# Side-chain swaps in a nanobody against a Treponema DUF6884 protein

The target is a DUF6884 domain-containing protein from Treponema: MGKIIGLIACSSTKLGKNSPAEKYLAKDIYKGHTFILSKEEGLKKYKCEEWYILSGKYGLLDKDEYISYYNLYLGKQSTEYKKKWAEDVLNKLKSKYELKNDIFYIFGGKSYYEHLMPHLNCVVFRYKNSNCIDLDKKNEYRNGKPHDSKSDRIKK

The starting binder is a nanobody, numbered sequentially along its chain rather than by an antibody scheme: QVQLQESGGGLVQPGGSLRLSCAASGSISDLDIAGWYRQAPGKQREPVAISISADITGYAEPVKGRFTISRDNAQNKVYLQMNSLKPEDTAVYYCWLINQSQRRFSWGQGTQVTVSS

The two are predicted to dock like this:
Amino acid sequence: MGKIIGLIACSSTKLGKNSPAEKYLAKDIYKGHTFILSKEEGLKKYKCEEWYILSGKYGLLDKDEYISYYNLYLGKQSTEYKKKWAEDVLNKLKSKYELKNDIFYIFGGKSYYEHLMPHLNCVVFRYKNSNCIDLDKKNEYRNGKPHDSKSDRIKK
Amino acid sequence: QVQLQESGGGLVQPGGSLRLSCAASGSISDLDIAGWYRQAPGKQREPVAISISADITGYAEPVKGRFTISRDNAQNKVYLQMNSLKPEDTAVYYCWLINQSQRRFSWGQGTQVTVSS
Repeated sequence: MGKIIGLIACSSTKLGKNSPAEKYLAKDIYKGHTFILSKEEGLKKYKCEEWYILSGKYGLLDKDEYISYYNLYLGKQSTEYKKKWAEDVLNKLKSKYELKNDIFYIFGGKSYYEHLMPHLNCVVFRYKNSNCIDLDKKNEYRNGKPHDSKSDRIKK
Repeated sequence: QVQLQESGGGLVQPGGSLRLSCAASGSISDLDIAGWYRQAPGKQREPVAISISADITGYAEPVKGRFTISRDNAQNKVYLQMNSLKPEDTAVYYCWLINQSQRRFSWGQGTQVTVSS
């Protein structure tokens, strides 16, 4: 029986932009809305047993590592960088898991999954440019009817 | 292990429609996650559509508004309705299923879709 592992793409919004020497737990430094929802709701909803951060700088990043602010967006890097990045991530995953039996849930966009996906039993829950289901409940449709929690803000 | 078999592929002109079907050999529950990937010659496999439940679906940007994933858990089937097909949609389409309770990922063998004038 395989494990279900969550892989959550980092966000550009991070703590410590004005304090680059400060260190934060990796699970706490990323403040992007999609990252937080994936961490707080997605992992539980899909019963991920273990999870890691996909960092453009650090590759497969343990949630309990201490890191400082950095400014590197994987999507703007060369194809060669992205392929090397993915190779490094896959090597770490191979050292920890059975890639043919274990299941990987990727919460992230194309730049993070494109070179991983051919080598993993994986599902991608967020297509950044693709109207994939956003784990943000404010944008989720239920029972075939649109639901927009922001509409409640119009009525006081 | 659940076995998956795709059908409904074929040759179609640009602007045409196809409906892919994926038959599962075992039960599909509301807790199971299903979807479609595709792979064109010389390109990487890419996601197409996902069904997290009967009511919760998602699509890759190139197919949004043209493709619809659905499923019929009672008949153990997953579907992909493909409308307004383009030459860029030419690929082998693979059905996949995650049985959450057994923690098993299953792939179909694929069905060829060719969009050519």

Every structure and effect described here comes from computational prediction, and none has been measured.

## The CDR3 side of the interface

So, W96H: good idea or bad idea for binding? Bad idea; predicted binding drops sharply. Trp96, in the binder's CDR3, packs against Val123 on a target strand. Histidine is smaller and more polar, so it probably covers that nonpolar side chain poorly. The mutant cannot be placed on the target with confidence, and the starting design remains the current lead.

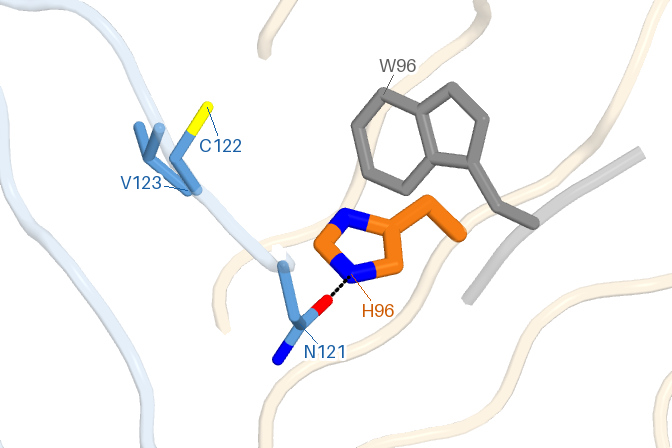
W96H near target Asn121, Cys122 and Val123, with the old side chain gray, the new one orange and the target's residues blue. Only one of the repeated predictions is pictured each time, with dashes for its possible hydrogen bonds; the description keeps to bonds found in a majority of the models.

Would we expect the T57A and F105D mutant to bind less well than the current lead? Yes, much weaker binding is expected. Binder Thr57, in CDR2, only grazes target Ile133, whereas Phe105, in CDR3, rests against target Ile103 and Asn121. Putting a charge where that ring sits seems the likelier problem, but the swaps come together and no reliable pose emerges.

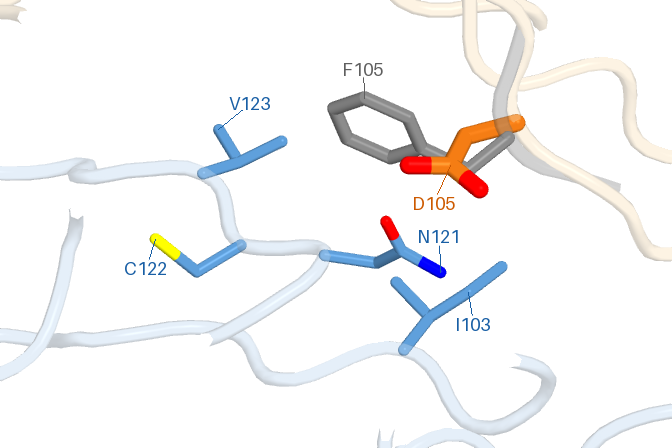
F105D, laid onto the earlier design's pose, near target Ile103, Asn121, Cys122 and Val123.

Should we worry that Y59F with R103T might wreck binding? Yes, binding is predicted to worsen greatly. Binder Tyr59, in CDR2, just brushes target Asn131. Arg103, in CDR3, lies against target Met1, Gly2, Ile4 and Glu49, and forms a salt bridge with that glutamate. Threonine has neither the reach nor the charge to do the same, which may explain the loss, though the mutant's pose is too uncertain to tell.

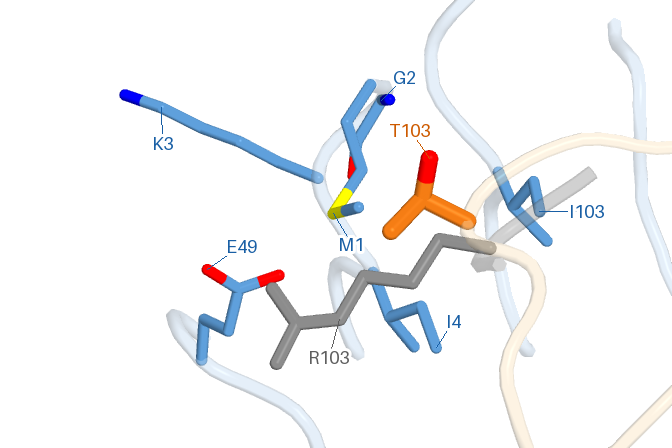
R103T, laid onto the earlier design's pose, near target Met1, Gly2, Ile4 and Glu49.

Is the Y59D and R103G mutant a stronger binder? No, it is predicted to be weaker, and its placement is uncertain. Aspartate puts a charge at the binder's light contact with target Asn131, while glycine removes the side chain that pairs with target Glu49. Either swap could contribute.

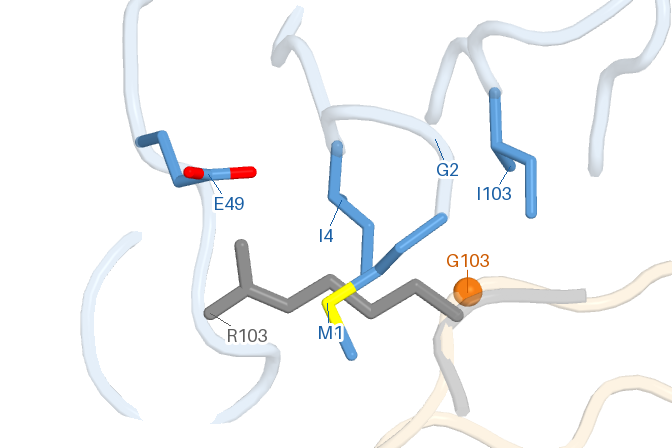
R103G near target Met1, Gly2, Ile4 and Glu49.

Does R103I, on its own, strengthen or weaken the complex? It weakens the modelled complex severely, leaving no dependable pose. Here the binder's arginine is tested in isolation. Isoleucine offers nonpolar surface but is shorter and uncharged, so the site around target Ile4 and Glu49 appears to need arginine's length, its positive tip, or both. The starting design is still the current lead.

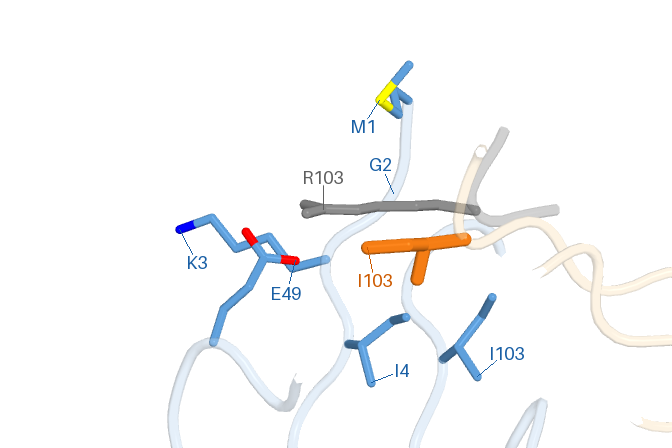
R103I, laid onto the earlier design's pose, near target Met1, Gly2, Ile4 and Glu49.

## CDR2 and the neighbouring loop

What about I52V with Q100Y: good idea or bad? Bad, since predicted affinity falls. Binder Ile52, in CDR2, nestles against target Tyr46, Phe125 and Ile133, and Gln100, in CDR3, hydrogen-bonds to target Tyr105. Valine trims the first side chain, while tyrosine replaces a flexible amide with a bulky ring. With both changed and no trustworthy pose, we cannot assign the loss to either.

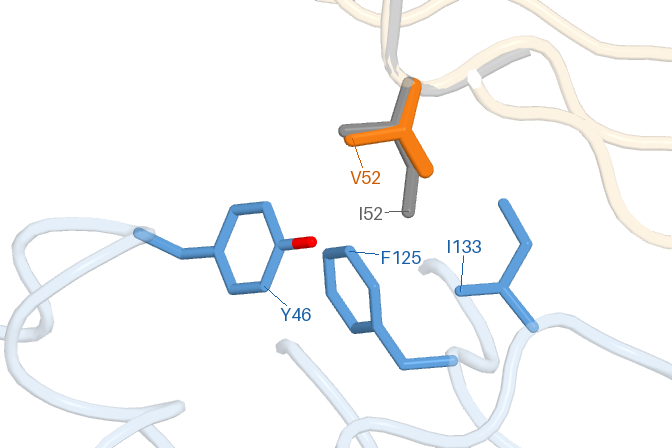
I52V, laid onto the earlier design's pose, near target Tyr46, Phe125 and Ile133.

Would we anticipate poorer binding from G58A with F105D? Yes, poorer binding is anticipated, again without a settled pose. Binder Gly58, in CDR2, makes only glancing contact with target Asn131 and Ile133. Both mutants carrying Asp105 fare badly, which suggests that the surface at target Ile103 prefers a nonpolar partner, although neither tests that swap alone.

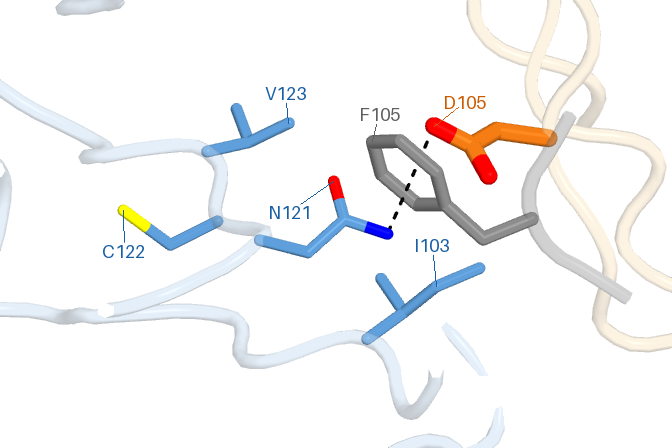
F105D near target Ile103, Asn121, Cys122 and Val123.

Is there reason to fear that I56T with T57N will spoil binding? No, the pair is predicted to enhance it, and this mutant becomes the current lead. In the binder's CDR2, Ile56 packs against target Ile133 and Thr57 skims it. Neither Thr56 nor Asn57 keeps a steady hold on the target, and the pose shifts. Perhaps a more polar loop lets the nanobody settle better elsewhere, but the local contacts do not explain the gain.

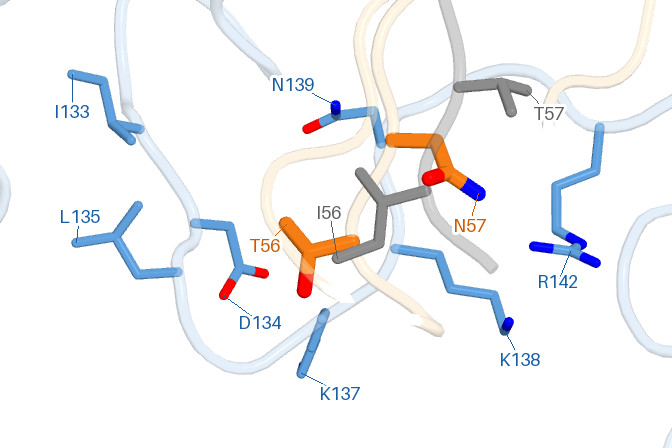
I56T and T57N near target Ile133, Asp134, Leu135 and Lys138.

Do D55E and N57G together make a stronger binder? No, the mutant is predicted to bind about as well. Binder Asp55 and Asn57 have no lasting target contact. In a shifted pose, Glu55 brushes target Tyr141 and Asn143, and Gly57 brushes target Leu135. Such faint contacts apparently add little, and the current lead keeps Asp55 and Asn57.

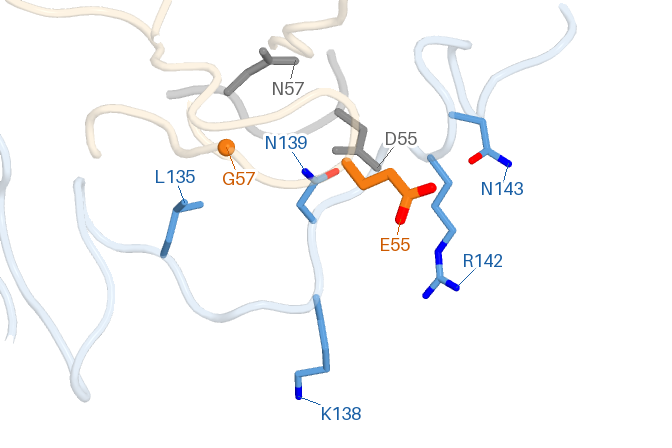
N57G and D55E near target Leu135, Lys138, Arg142 and Asn143.

## Across the three binding loops

Does L31E with R103F strengthen the complex or weaken it? It weakens it greatly in the prediction, and no pose is convincing. Binder Leu31, in CDR1, has no steady partner on the target, whereas Arg103 still lies along target Met1, Gly2 and Ile4 and pairs with Glu49. Phenylalanine has bulk but cannot form a salt bridge. That fits the earlier losses at this position, though Glu31 may share the responsibility.

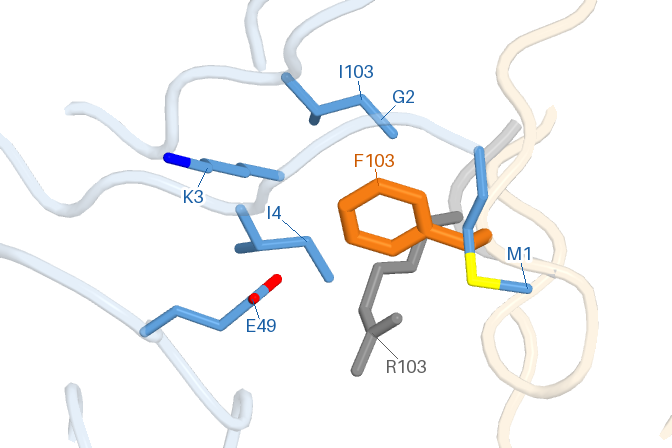
R103F, laid onto the earlier design's pose, near target Gly2, Ile4 and Glu49.

And I98V: a good move or a bad one? A good one; predicted affinity rises, and this mutant becomes the current lead. Ile98, in the binder's CDR3, packs against Ile103, Tyr105 and Val123 on the target's strands. Valine, one methylene smaller, touches the same residues only lightly. Why would less contact help? Possibly the space is tight, and a smaller side chain that stays nonpolar and β-branched lets its neighbours seat more comfortably.

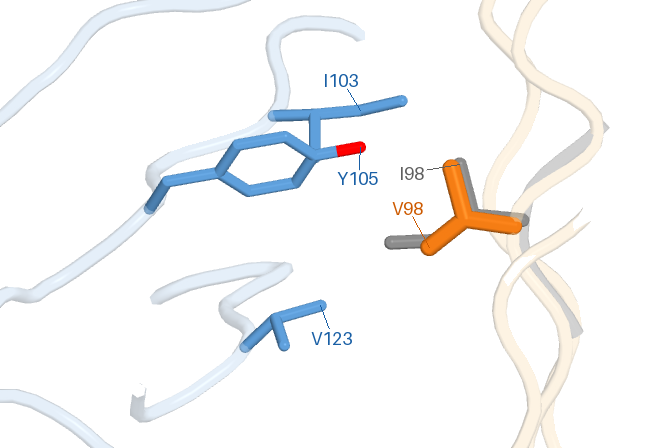
I98V near target Ile103, Tyr105 and Val123.

Would we expect I50F with T56H to bind less well than the current lead? Yes, weaker binding is expected. In the binder's CDR2, Phe50 packs against target Phe125 just as Ile50 does, and His56 reaches target Asp134 where Thr56 has no steady contact. Binder Arg45, in the framework, also picks up target Pro118. These added contacts do not account for the decline; the larger rings may simply fit less well. Ile50 and Thr56 stay.

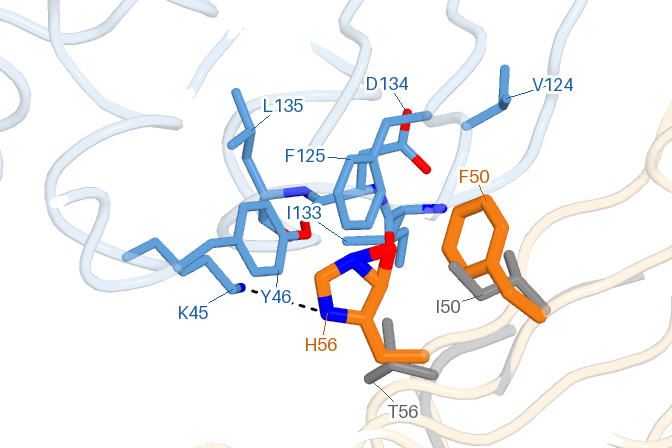
I50F and T56H near target Tyr46, Phe125, Ile133 and Asp134.

Should we be nervous about L31F with I52V? No, binding is predicted to improve, and both swaps pass into the current lead. Binder position 31 has no steady target contact as leucine or phenylalanine, and position 52 leans on target Tyr46 as isoleucine or valine. The pose shifts, but the contacts reveal no clear cause, and neither swap can claim the credit. Notice that I52V earlier belonged to a losing mutant, with a different partner swap and a different CDR2 around it.

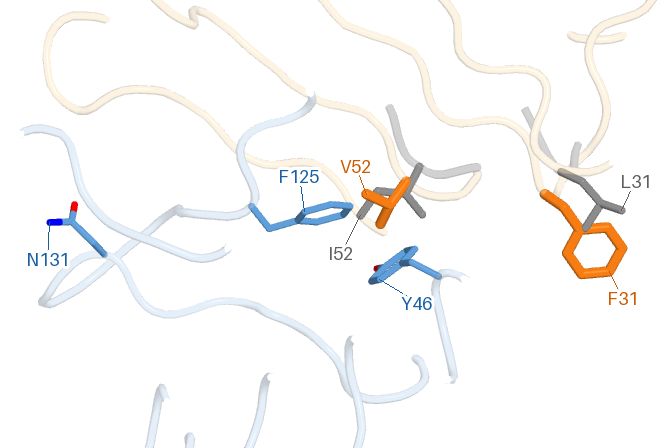
I52V and L31F near target Tyr46, Phe125 and Asn131.

Is the V98Y and R103F mutant a tighter binder? No, it is predicted to be far weaker, with no secure placement. Tyrosine may crowd the spot where binder Val98 lightly meets target Ile103, Tyr105 and Val123. Phenylalanine again displaces binder Arg103, which now makes a backbone-to-backbone hydrogen bond with target Gly2 as well as its salt bridge with Glu49. Either swap could be costly.

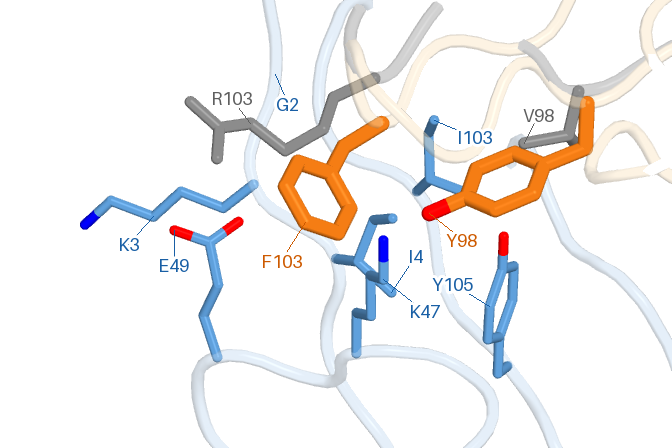
R103F and V98Y, laid onto the earlier design's pose, near target Ile4, Glu49, Ile103 and Tyr105.

Does D55W with G58D strengthen or weaken the complex? Neither, according to the prediction. Binder Trp55 grazes target Tyr141, where Asp55 has no steady contact. Binder Gly58 only skims target Tyr127, whereas Asp58 packs against Tyr127, Ser130 and Cys132 and hydrogen-bonds to Ser130. The pose shifts, and binder Val52 also meets target Cys132. The cost of stripping water from aspartate might offset these additions. The current lead is unchanged.

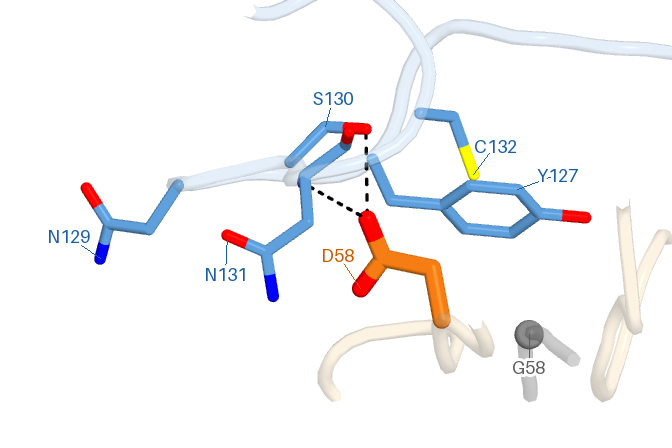
G58D near target Tyr127, Ser130 and Cys132.

How about Y59D with V98L: wise or unwise? Unwise; predicted binding drops. Asp59 gives up binder Tyr59's faint contact with target Tyr127. Leu98 presses more fully than valine against target Ile103 and Tyr105, but no longer touches Val123, against which binder Phe105 now packs. Meanwhile binder Ile33 loses target Tyr105, binder Gln44 loses its hydrogen bond to target His115, and binder Arg103 loses its backbone bond to target Gly2. Leucine may be nudging the interface out of place, though Asp59 could also contribute. Neither swap is kept.

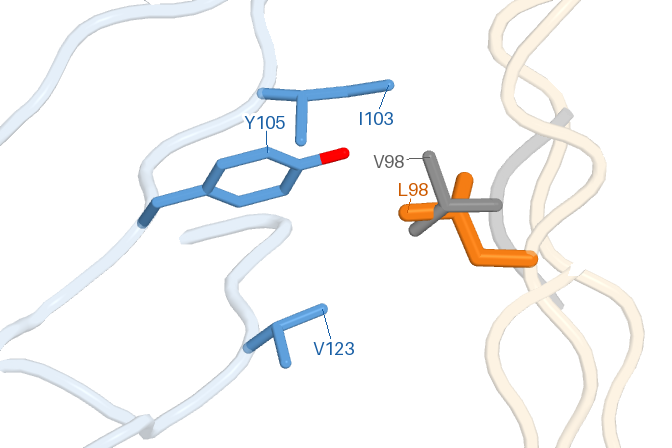
V98L near target Ile103, Tyr105 and Val123.

## What this target wants

The best design overall carries L31F, I52V, I56T, T57N and I98V. It is predicted to bind far better than the starting nanobody, with a confidently modelled interface.

Its sequence is: QVQLQESGGGLVQPGGSLRLSCAASGSISDFDIAGWYRQAPGKQREPVAISVSADTNGYAEPVKGRFTISRDNAQNKVYLQMNSLKPEDTAVYYCWLVNQSQRRFSWGQGTQVTVSS

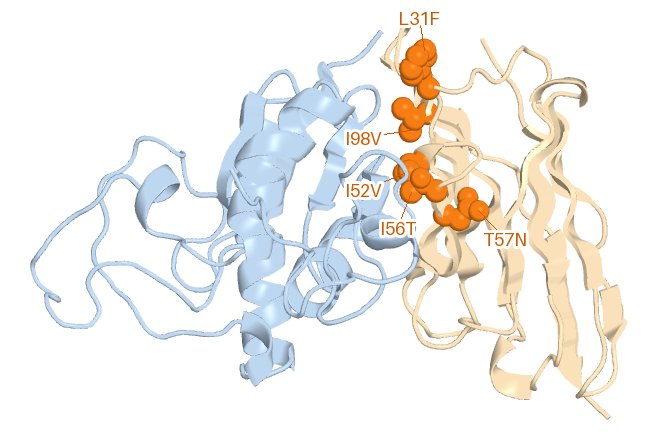
The whole final complex, with the target pale blue, the binder pale orange and the side chains that differ from the start as orange spheres.

The predictions favor a CDR3 with a long, positive arginine at 103 to pair with target Glu49, a large tryptophan at 96 over target Val123, and a small valine at 98. Single swaps support each of these choices. Paired swaps argue more tentatively for keeping binder Phe105 against target Ile103, Asn121 and Cys122, and binder Gln100 hydrogen-bonded to target Tyr105.

Around that core, the modelled complex sets aliphatic side chains against the target's aromatic ones: binder Ile33 on Tyr46, Tyr105 and Phe125, binder Ile50 on Phe125 and Tyr127, and binder Val52 on Tyr46. The framework contributes too, although no swap tests it. Binder Tyr37, Arg45 and Pro47 gather around target Met117, while binder Tyr37, Gln44 and Trp107 hydrogen-bond to the target's Cys122 backbone, His115 and Asn121, respectively.

The predictions weigh against replacing the binder's Arg103 or Trp96 and, less certainly, against aspartate at 59 or 105 and bulk at 98. They also give little reason to chase extra contacts from binder positions 55 to 58, where the favored design has polar Thr56 and Asn57 and added contacts bring no predicted gain.